The target is an archaeal protein annotated as containing a putative pyridoxamine 5'-phosphate oxidase domain.

Target sequence: MTTLDPALDLVDPDRLSRFRYGVVTWIGEDGFPFSVATDFLLSENGEILLKKPSTSPPMTDRRVGVLFNHITGIPTGGYTDRRYMLVWGKVSDDKGFLKLHPEEISEWDEKILPFDKLCAAAVPQGKKYLESLQPSIDA

Starting minibinder sequence: MSVVDFLKSIFSSPEVDPEIEKLAKLIKSNKIRVKVESDDDDDDDDVEAALFFALFLLKKKLR

This is the structural model for those sequences.
Amino acid sequence: MTTLDPALDLVDPDRLSRFRYGVVTWIGEDGFPFSVATDFLLSENGEILLKKPSTSPPMTDRRVGVLFNHITGIPTGGYTDRRYMLVWGKVSDDKGFLKLHPEEISEWDEKILPFDKLCAAAVPQGKKYLESLQPSIDA
Amino acid sequence: MSVVDFLKSIFSSPEVDPEIEKLAKLIKSNKIRVKVESDDDDDDDDVEAALFFALFLLKKKLR
């Protein structure tokens, strides 16, 4: 079947088959985030269906970020084979699922960019986010 | 093992450790709401690490 949604062409089904779950993040009505790790599946048409989170309020803002993540724990300690596909987009309800409508995709694999460099690059974003919350807490 | 110790075992660096502690305080105060609802997850620690990392990566795009 051919899709007319160009955003669905951004997501390669073979790349998603290598992940076991998705982390759905959205901003609640109070301005603070929810992040819920949930199962997902691909329909026959290549649609991304996230199992609807059971503890979240109804989504009134349809914007989400979904992190499809993989990491392998080493029995002696530590981690290997870190990779993710980050999909920005909107969701719509489909029975017991959230259907993801991708708008932007970002990928990372530690074989291409070492994990410590990815973390160091993420620190400024985290600091900016935490600073944006602190004035609200003080007020 | 505390949430802070676990996150440091995955993400630890001189640049990240202070931010991990601030983030953990926000999680404990329910200002960042994190939950695991995946049934197929073999290791809840891996999923918690993914949630922490997602918060760092997603903030810019959602705000």

All structures and effects on binding described here come from computed models of the complex, and none has been measured.

The first trial swaps four binder residues, S9L, E15P, L26Q and A54E, which together likely disfavor complex formation. The variant cannot be placed reliably on the target. In the starting design, A54 sits in the third helix against the target's L67, and L26 in the second helix against its L130. Polar replacements may suit these leucines poorly, though the proline could also disturb the second helix.

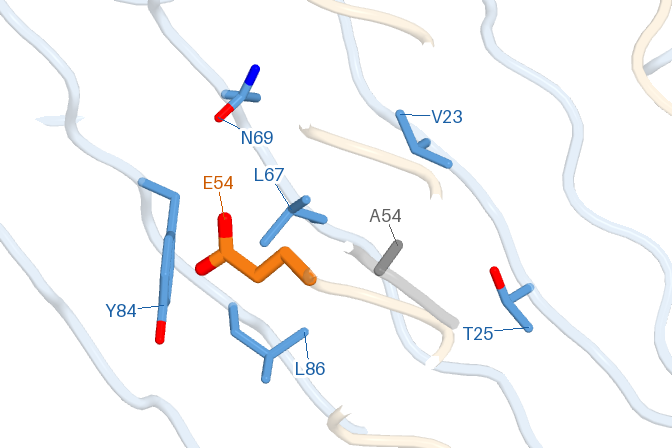
A54E laid onto the earlier pose near the target's V23, L67 and Y84, with the old side chain gray, the new one orange and target residues blue. The close-ups each come from a single predicted structure, whose polar contacts are dashed; the text goes by what most predictions agree on, which may be fewer bonds.

Given L26W, V34L and A54W, the model would expect weaker binding than from the starting design. Again no dependable pose emerges. Alanine 54 has now been replaced by a charged residue and a bulky one, so space near the target's L67 may be tight, but position 26 changes in both trials too.

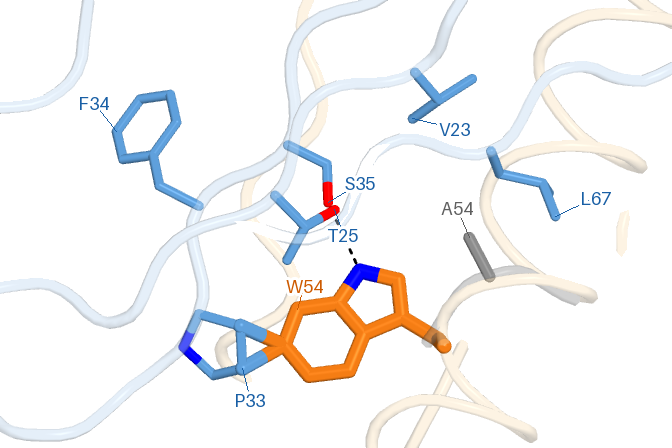
A54W among the target's V23, T25, P33 and L67.

For the variant with R33M, E37G, D46N and F56Q, predicted affinity falls sharply. Its pose is uncertain, but the original contacts show what is at stake. The binder's R33, in a strand paired with the target's backbone, forms a salt bridge to the target's D30. E37 hydrogen bonds to the target's S54, D46 rests on its I71, and F56 covers its A122 and G126. Losing several anchors at once may explain the drop.

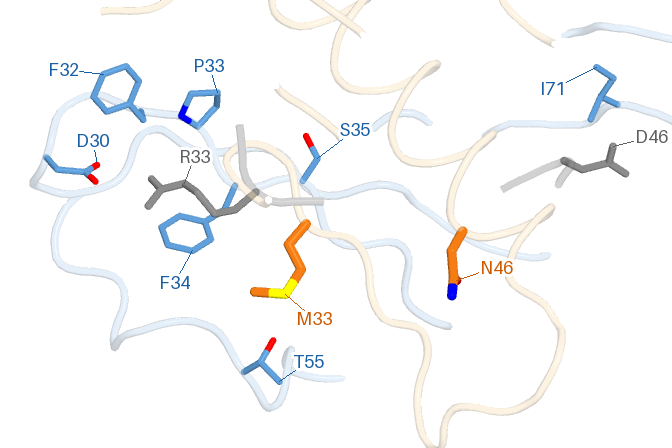
R33M and D46N laid onto the earlier pose near the target's D30, F34 and I71.

With F11Y and S38K in place, the modelled binder engages the target about as well as the starting design. Y11, in the first helix, keeps the target's F115 but leaves its C119. Loop residue K38 gives up a hydrogen bond to the target's D39, gains packing on its Y21 and retains the backbone pairing. Neither swap is kept.

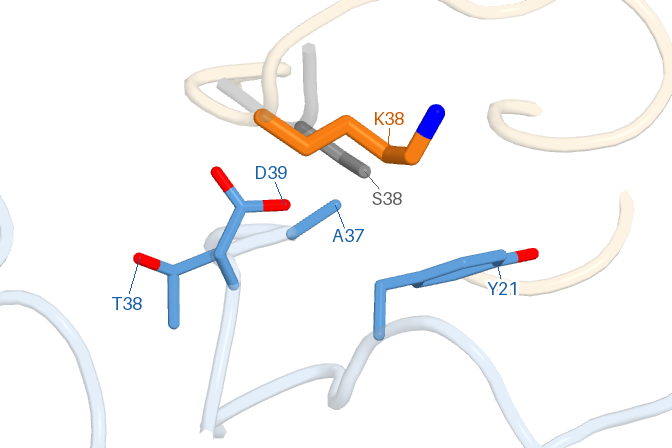
S38K beside the target's Y21, A37, T38 and D39.

Predicted binding under F11L, K31E and F53Y is impaired, and the model settles on no clear arrangement. Originally F11 meets the target's F115 and C119, K31 lies on its F32, and F53 contacts its Y84 and L118. A smaller side chain, a reversed charge or an added hydroxyl could each unsettle such packing.

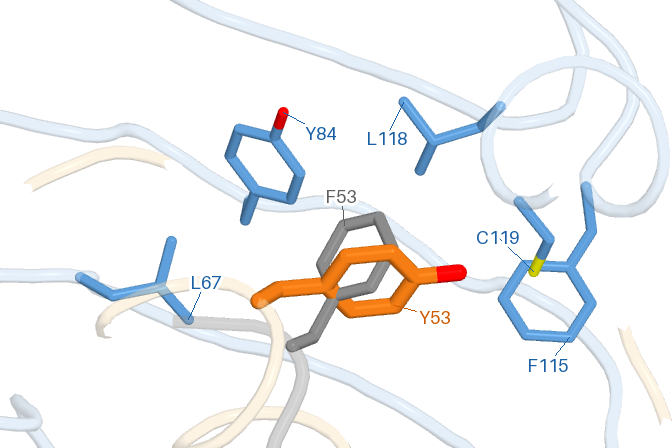
F53Y near the target's Y84, F115 and L118.

F11W, D45M and L62E together likely leave complex formation about unchanged. W11 holds the target's C119 but not its F115. M45 gains packing on the target's I71 and Y79, while E62 abandons the hydrophobic patch around its T25, I27 and W88. Gain and loss may cancel, and the starting design remains the best design so far.

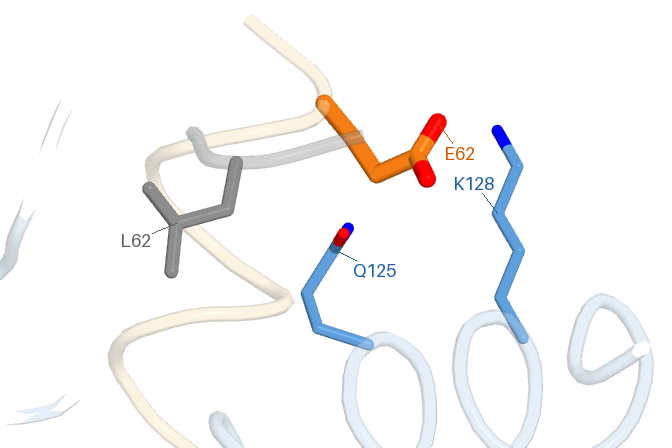
L62E near the target's Q125 and K128, with the old binder laid onto the new pose.

Given E15M, K31F, D39R and K61Y, the model would expect greatly diminished binding. No trustworthy structure results. These swaps remove the salt bridges from the binder's D39 to the target's K51 and from the binder's K61 to the target's E104. Placing arginine near that lysine could add repulsion, although this trial cannot single it out.

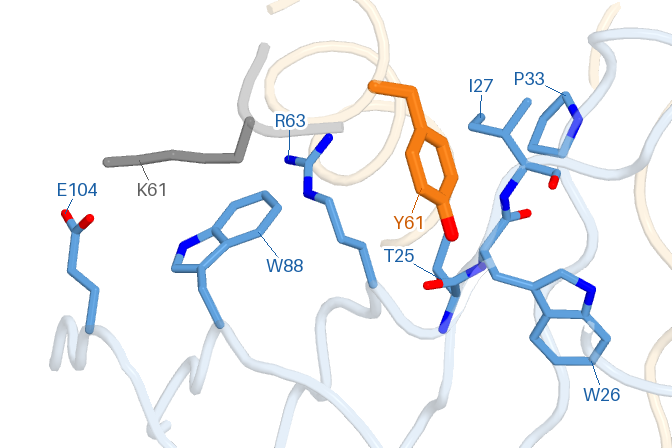
K61Y laid onto the earlier pose near the target's I27, W88 and E104.

For the S13V and E19I variant, predicted affinity rises. S13, in a loop, had no stable contact, whereas valine reaches the target's D116 and C119. In the second helix, E19 touched only the target's K127, while isoleucine spreads over its V123, G126, K127 and L130. This helical face of the target seems to reward nonpolar cover. Both swaps enter the best design so far.

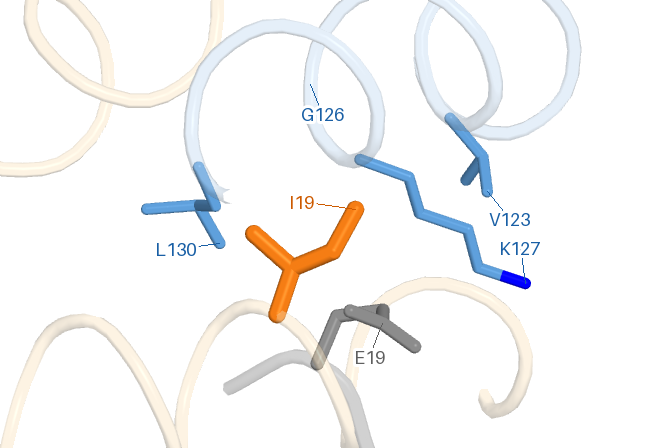
E19I against the target's V123, G126, K127 and L130.

With F6H, K22P and D46H in place, the target is predicted to be engaged about as well as by the best design so far. H6 makes no lasting contact, P22 loosens from the target's L130, and H46 leaves its I71. The binder's L26 picks up L130, perhaps compensating. These swaps are dropped.

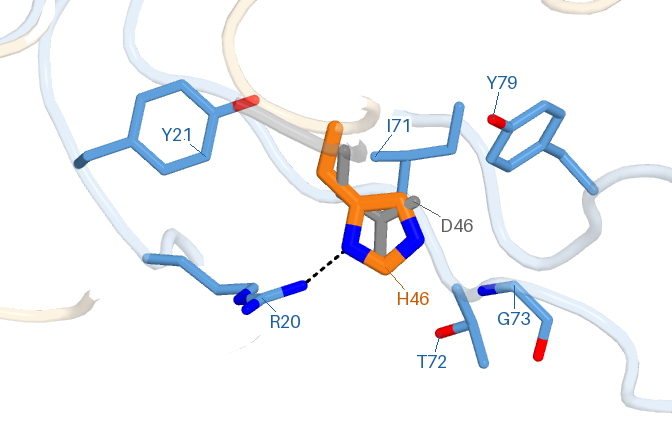
D46H near the target's Y21, I71 and Y79.

Modelled binding under L58F, K59I and K60S is improved. All three lie in the third helix. L58 touched the target's T25 and Y129, while phenylalanine lies across its sheet at T25, W26, I27 and W88. Position 59 moves from the target's W88 and Q125 to its G126, Y129 and L130, and the previously idle position 60 now meets its A122. Fuller packing on both sheet and helix plausibly explains the gain, and all three are carried forward.

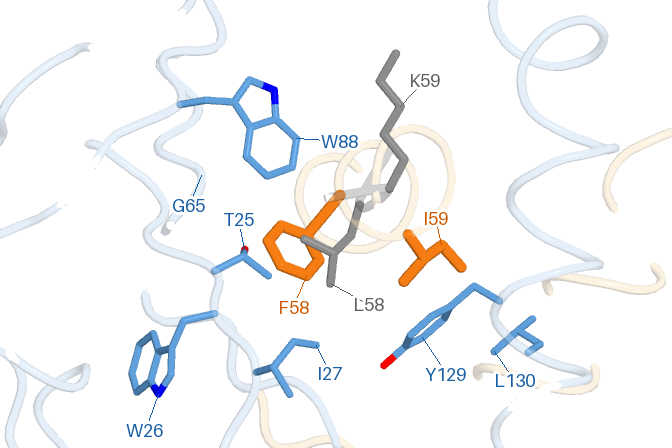
L58F and K59I among the target's T25, I27, W88, Y129 and L130.

E15D, V16A and V47A together likely disfavor complex formation. Position 15 only grazes the target either way, and A47 still meets the target's Y21. A16, however, no longer reaches the target's C119, and the binder's V13 loses the target's F115. Thinner packing on this target helix is a plausible cause.

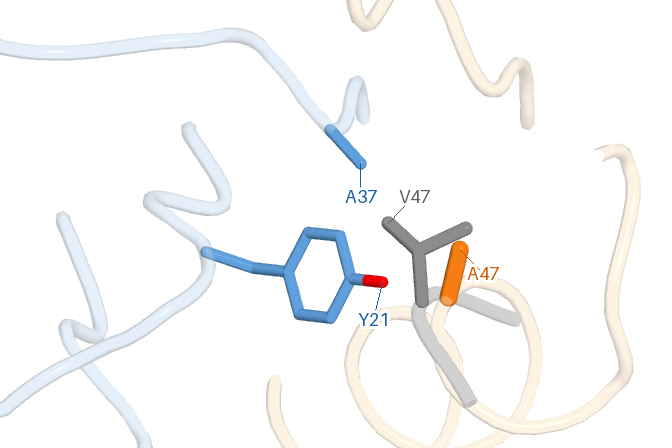
V47A beside the target's Y21 and A37.

Given L55K, L57M and F58Y, the model would expect much weaker binding. The binder shifts, K55 leaves the target's P33, and M57 loses its L67 and Y84. Of the target residues that F58 covered, Y58 keeps only W88. Adding a charge and a hydroxyl to this hydrophobic face may dislodge the third helix.

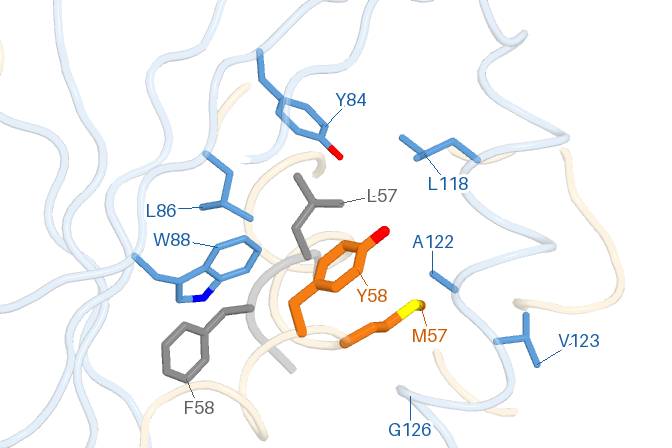
F58Y and L57M near the target's Y84, L86, W88 and A122.

For the variant with E15K, V36T, D44S and F58M, predicted affinity stays roughly level with the best design so far. Positions 15, 36 and 44 make little or no contact before or after. M58 covers the same target residues as phenylalanine, suggesting that this site needs nonpolar bulk more than a ring. The swaps are not kept.

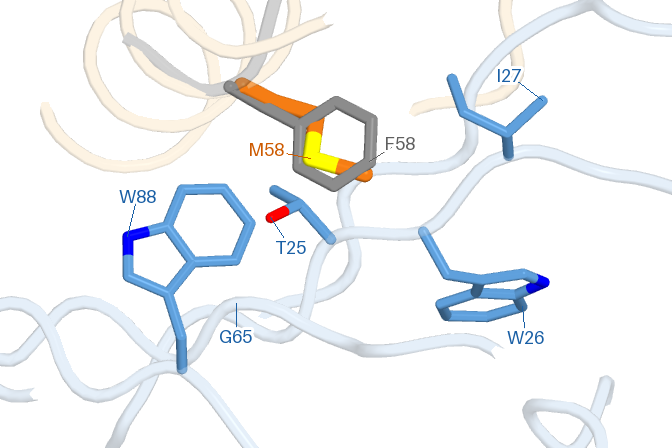
F58M against the target's T25, W26, I27 and W88.

With I32T, D44S, F53Y and F58W in place, the modelled target is engaged far worse than by the best design so far. T32 still meets the target's P33, S44 stays clear, and W58 keeps phenylalanine's partners while adding the target's G65. Y53, though, leaves the target's Y84, W108 and L118 and hydrogen bonds to its R82. The binder also loses its salt bridge to the target's K51 and the packing of L57 on the target's L67. The larger rings may displace the helix despite making new contacts.

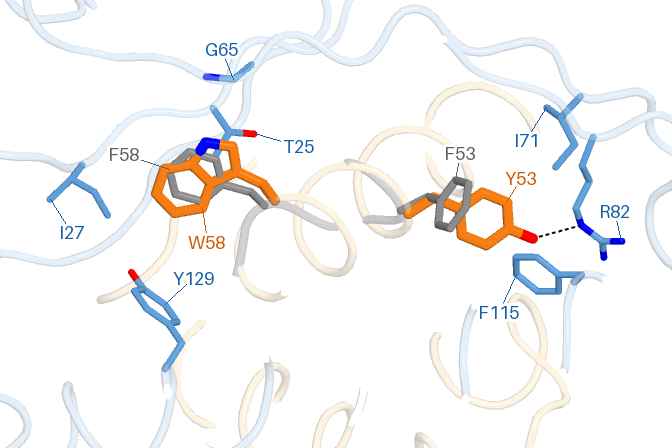
F58W and F53Y near the target's T25, I27, I71, R82 and F115.

Predicted binding under K35Q, A50H, F53I and K61F is improved. Q35 keeps the strand pairing and adds packing on the target's F34 and V36. H50 retains alanine's contacts with the target's Y21 and N69, reaches its I71, and hydrogen bonds to the N69 backbone. I53 withdraws to the target's I71, while position 61 moves from the target's L86 and W88 to its L118 and A122, perhaps replacing cover that F53 provided. All four join the best design so far.

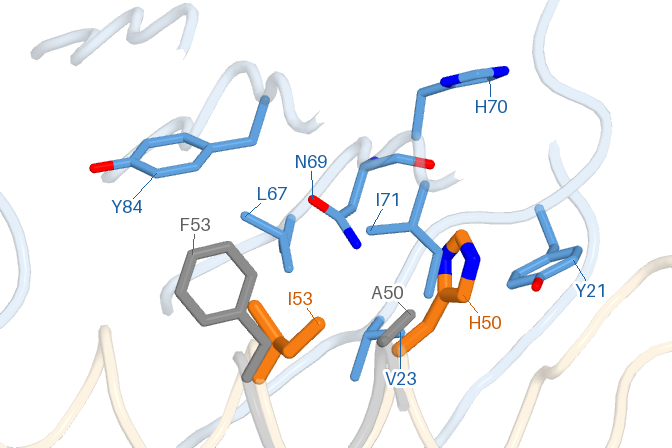
A50H and F53I near the target's Y21, N69, I71 and Y84.

I19E, Q35V, L51I and L62R together likely disfavor complex formation strongly. E19 loses the target's G126 and L130, V35 loses its V36, and I51 loses its S35 and V36. R62 adds the target's W88, but the binder's V13 and V16 both leave the target's C119. Packing thins on helix and strand alike, which probably outweighs that addition.

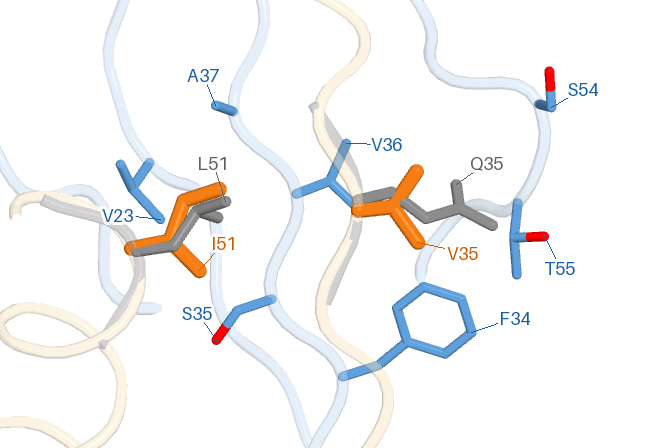
Q35V and L51I beside the target's V23, F34, S35 and V36.

Given I19K and L57M, the model would expect far weaker binding, and it finds no reliable pose. Lysine replaces nonpolar cover with a positive charge beside the target's K127, while methionine alters the packing on its L67 and Y84. Either charge at position 19 has now accompanied a large predicted loss, but so has L57M on both occasions, so the cause stays open.

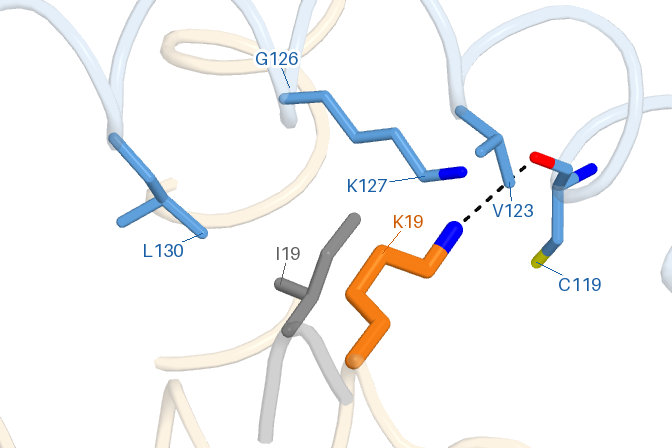
I19K near the target's V123, G126, K127 and L130.

For the I10W and V16R variant, predicted affinity falls. W10 packs on the target's I71, R82 and F115, where isoleucine made only glancing contact. However, R16 leaves the target's C119, V13 loses the target's F115 and C119, and H50 loses its hydrogen bond. As with V16A, replacing this valine accompanies the loosening of V13, suggesting that they support each other.

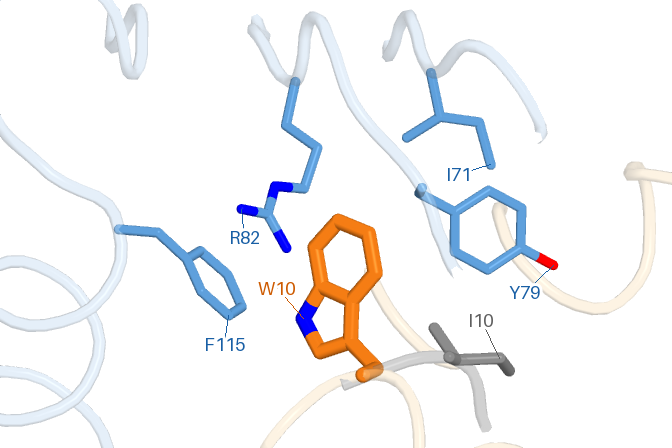
I10W among the target's I71, Y79, R82 and F115.

The overall best design carries S13V, E19I, K35Q, A50H, F53I, L58F, K59I, K60S and K61F. Its interface is modelled with confidence, and it is predicted to bind far better than the starting design.

Final sequence: MSVVDFLKSIFSVPEVDPIIEKLAKLIKSNKIRVQVESDDDDDDDDVEAHLFIALFLFISFLR

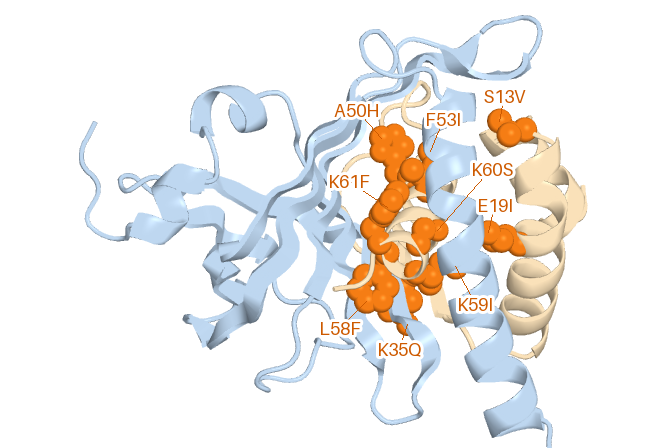
The final complex, with the target pale blue, the binder pale orange and side chains that differ from the start as orange spheres.

The predictions favor a binder that covers two largely nonpolar surfaces while pairing with a target strand. The target's helical face from F115 to L130 suits valines at binder positions 13 and 16, isoleucines at 19 and 59, and phenylalanines at 56 and 61. Its sheet, around V23, T25, L67 and W88, suits leucines at 51, 55 and 57, a small residue at 54, and phenylalanine or methionine at 58.

Polar groups are favored where they have partners: the binder's R33 with the target's D30, E37 with the target's S54, D39 with the target's K51, and H50 with the target's N69 backbone. Binder residues 33 to 38 supply the backbone pairing. The predictions argue against charges at 16, 19, 54 and 55, tyrosine at 53, and tyrosine or tryptophan at 58. Because every trial combines swaps, these preferences remain inferences about each position.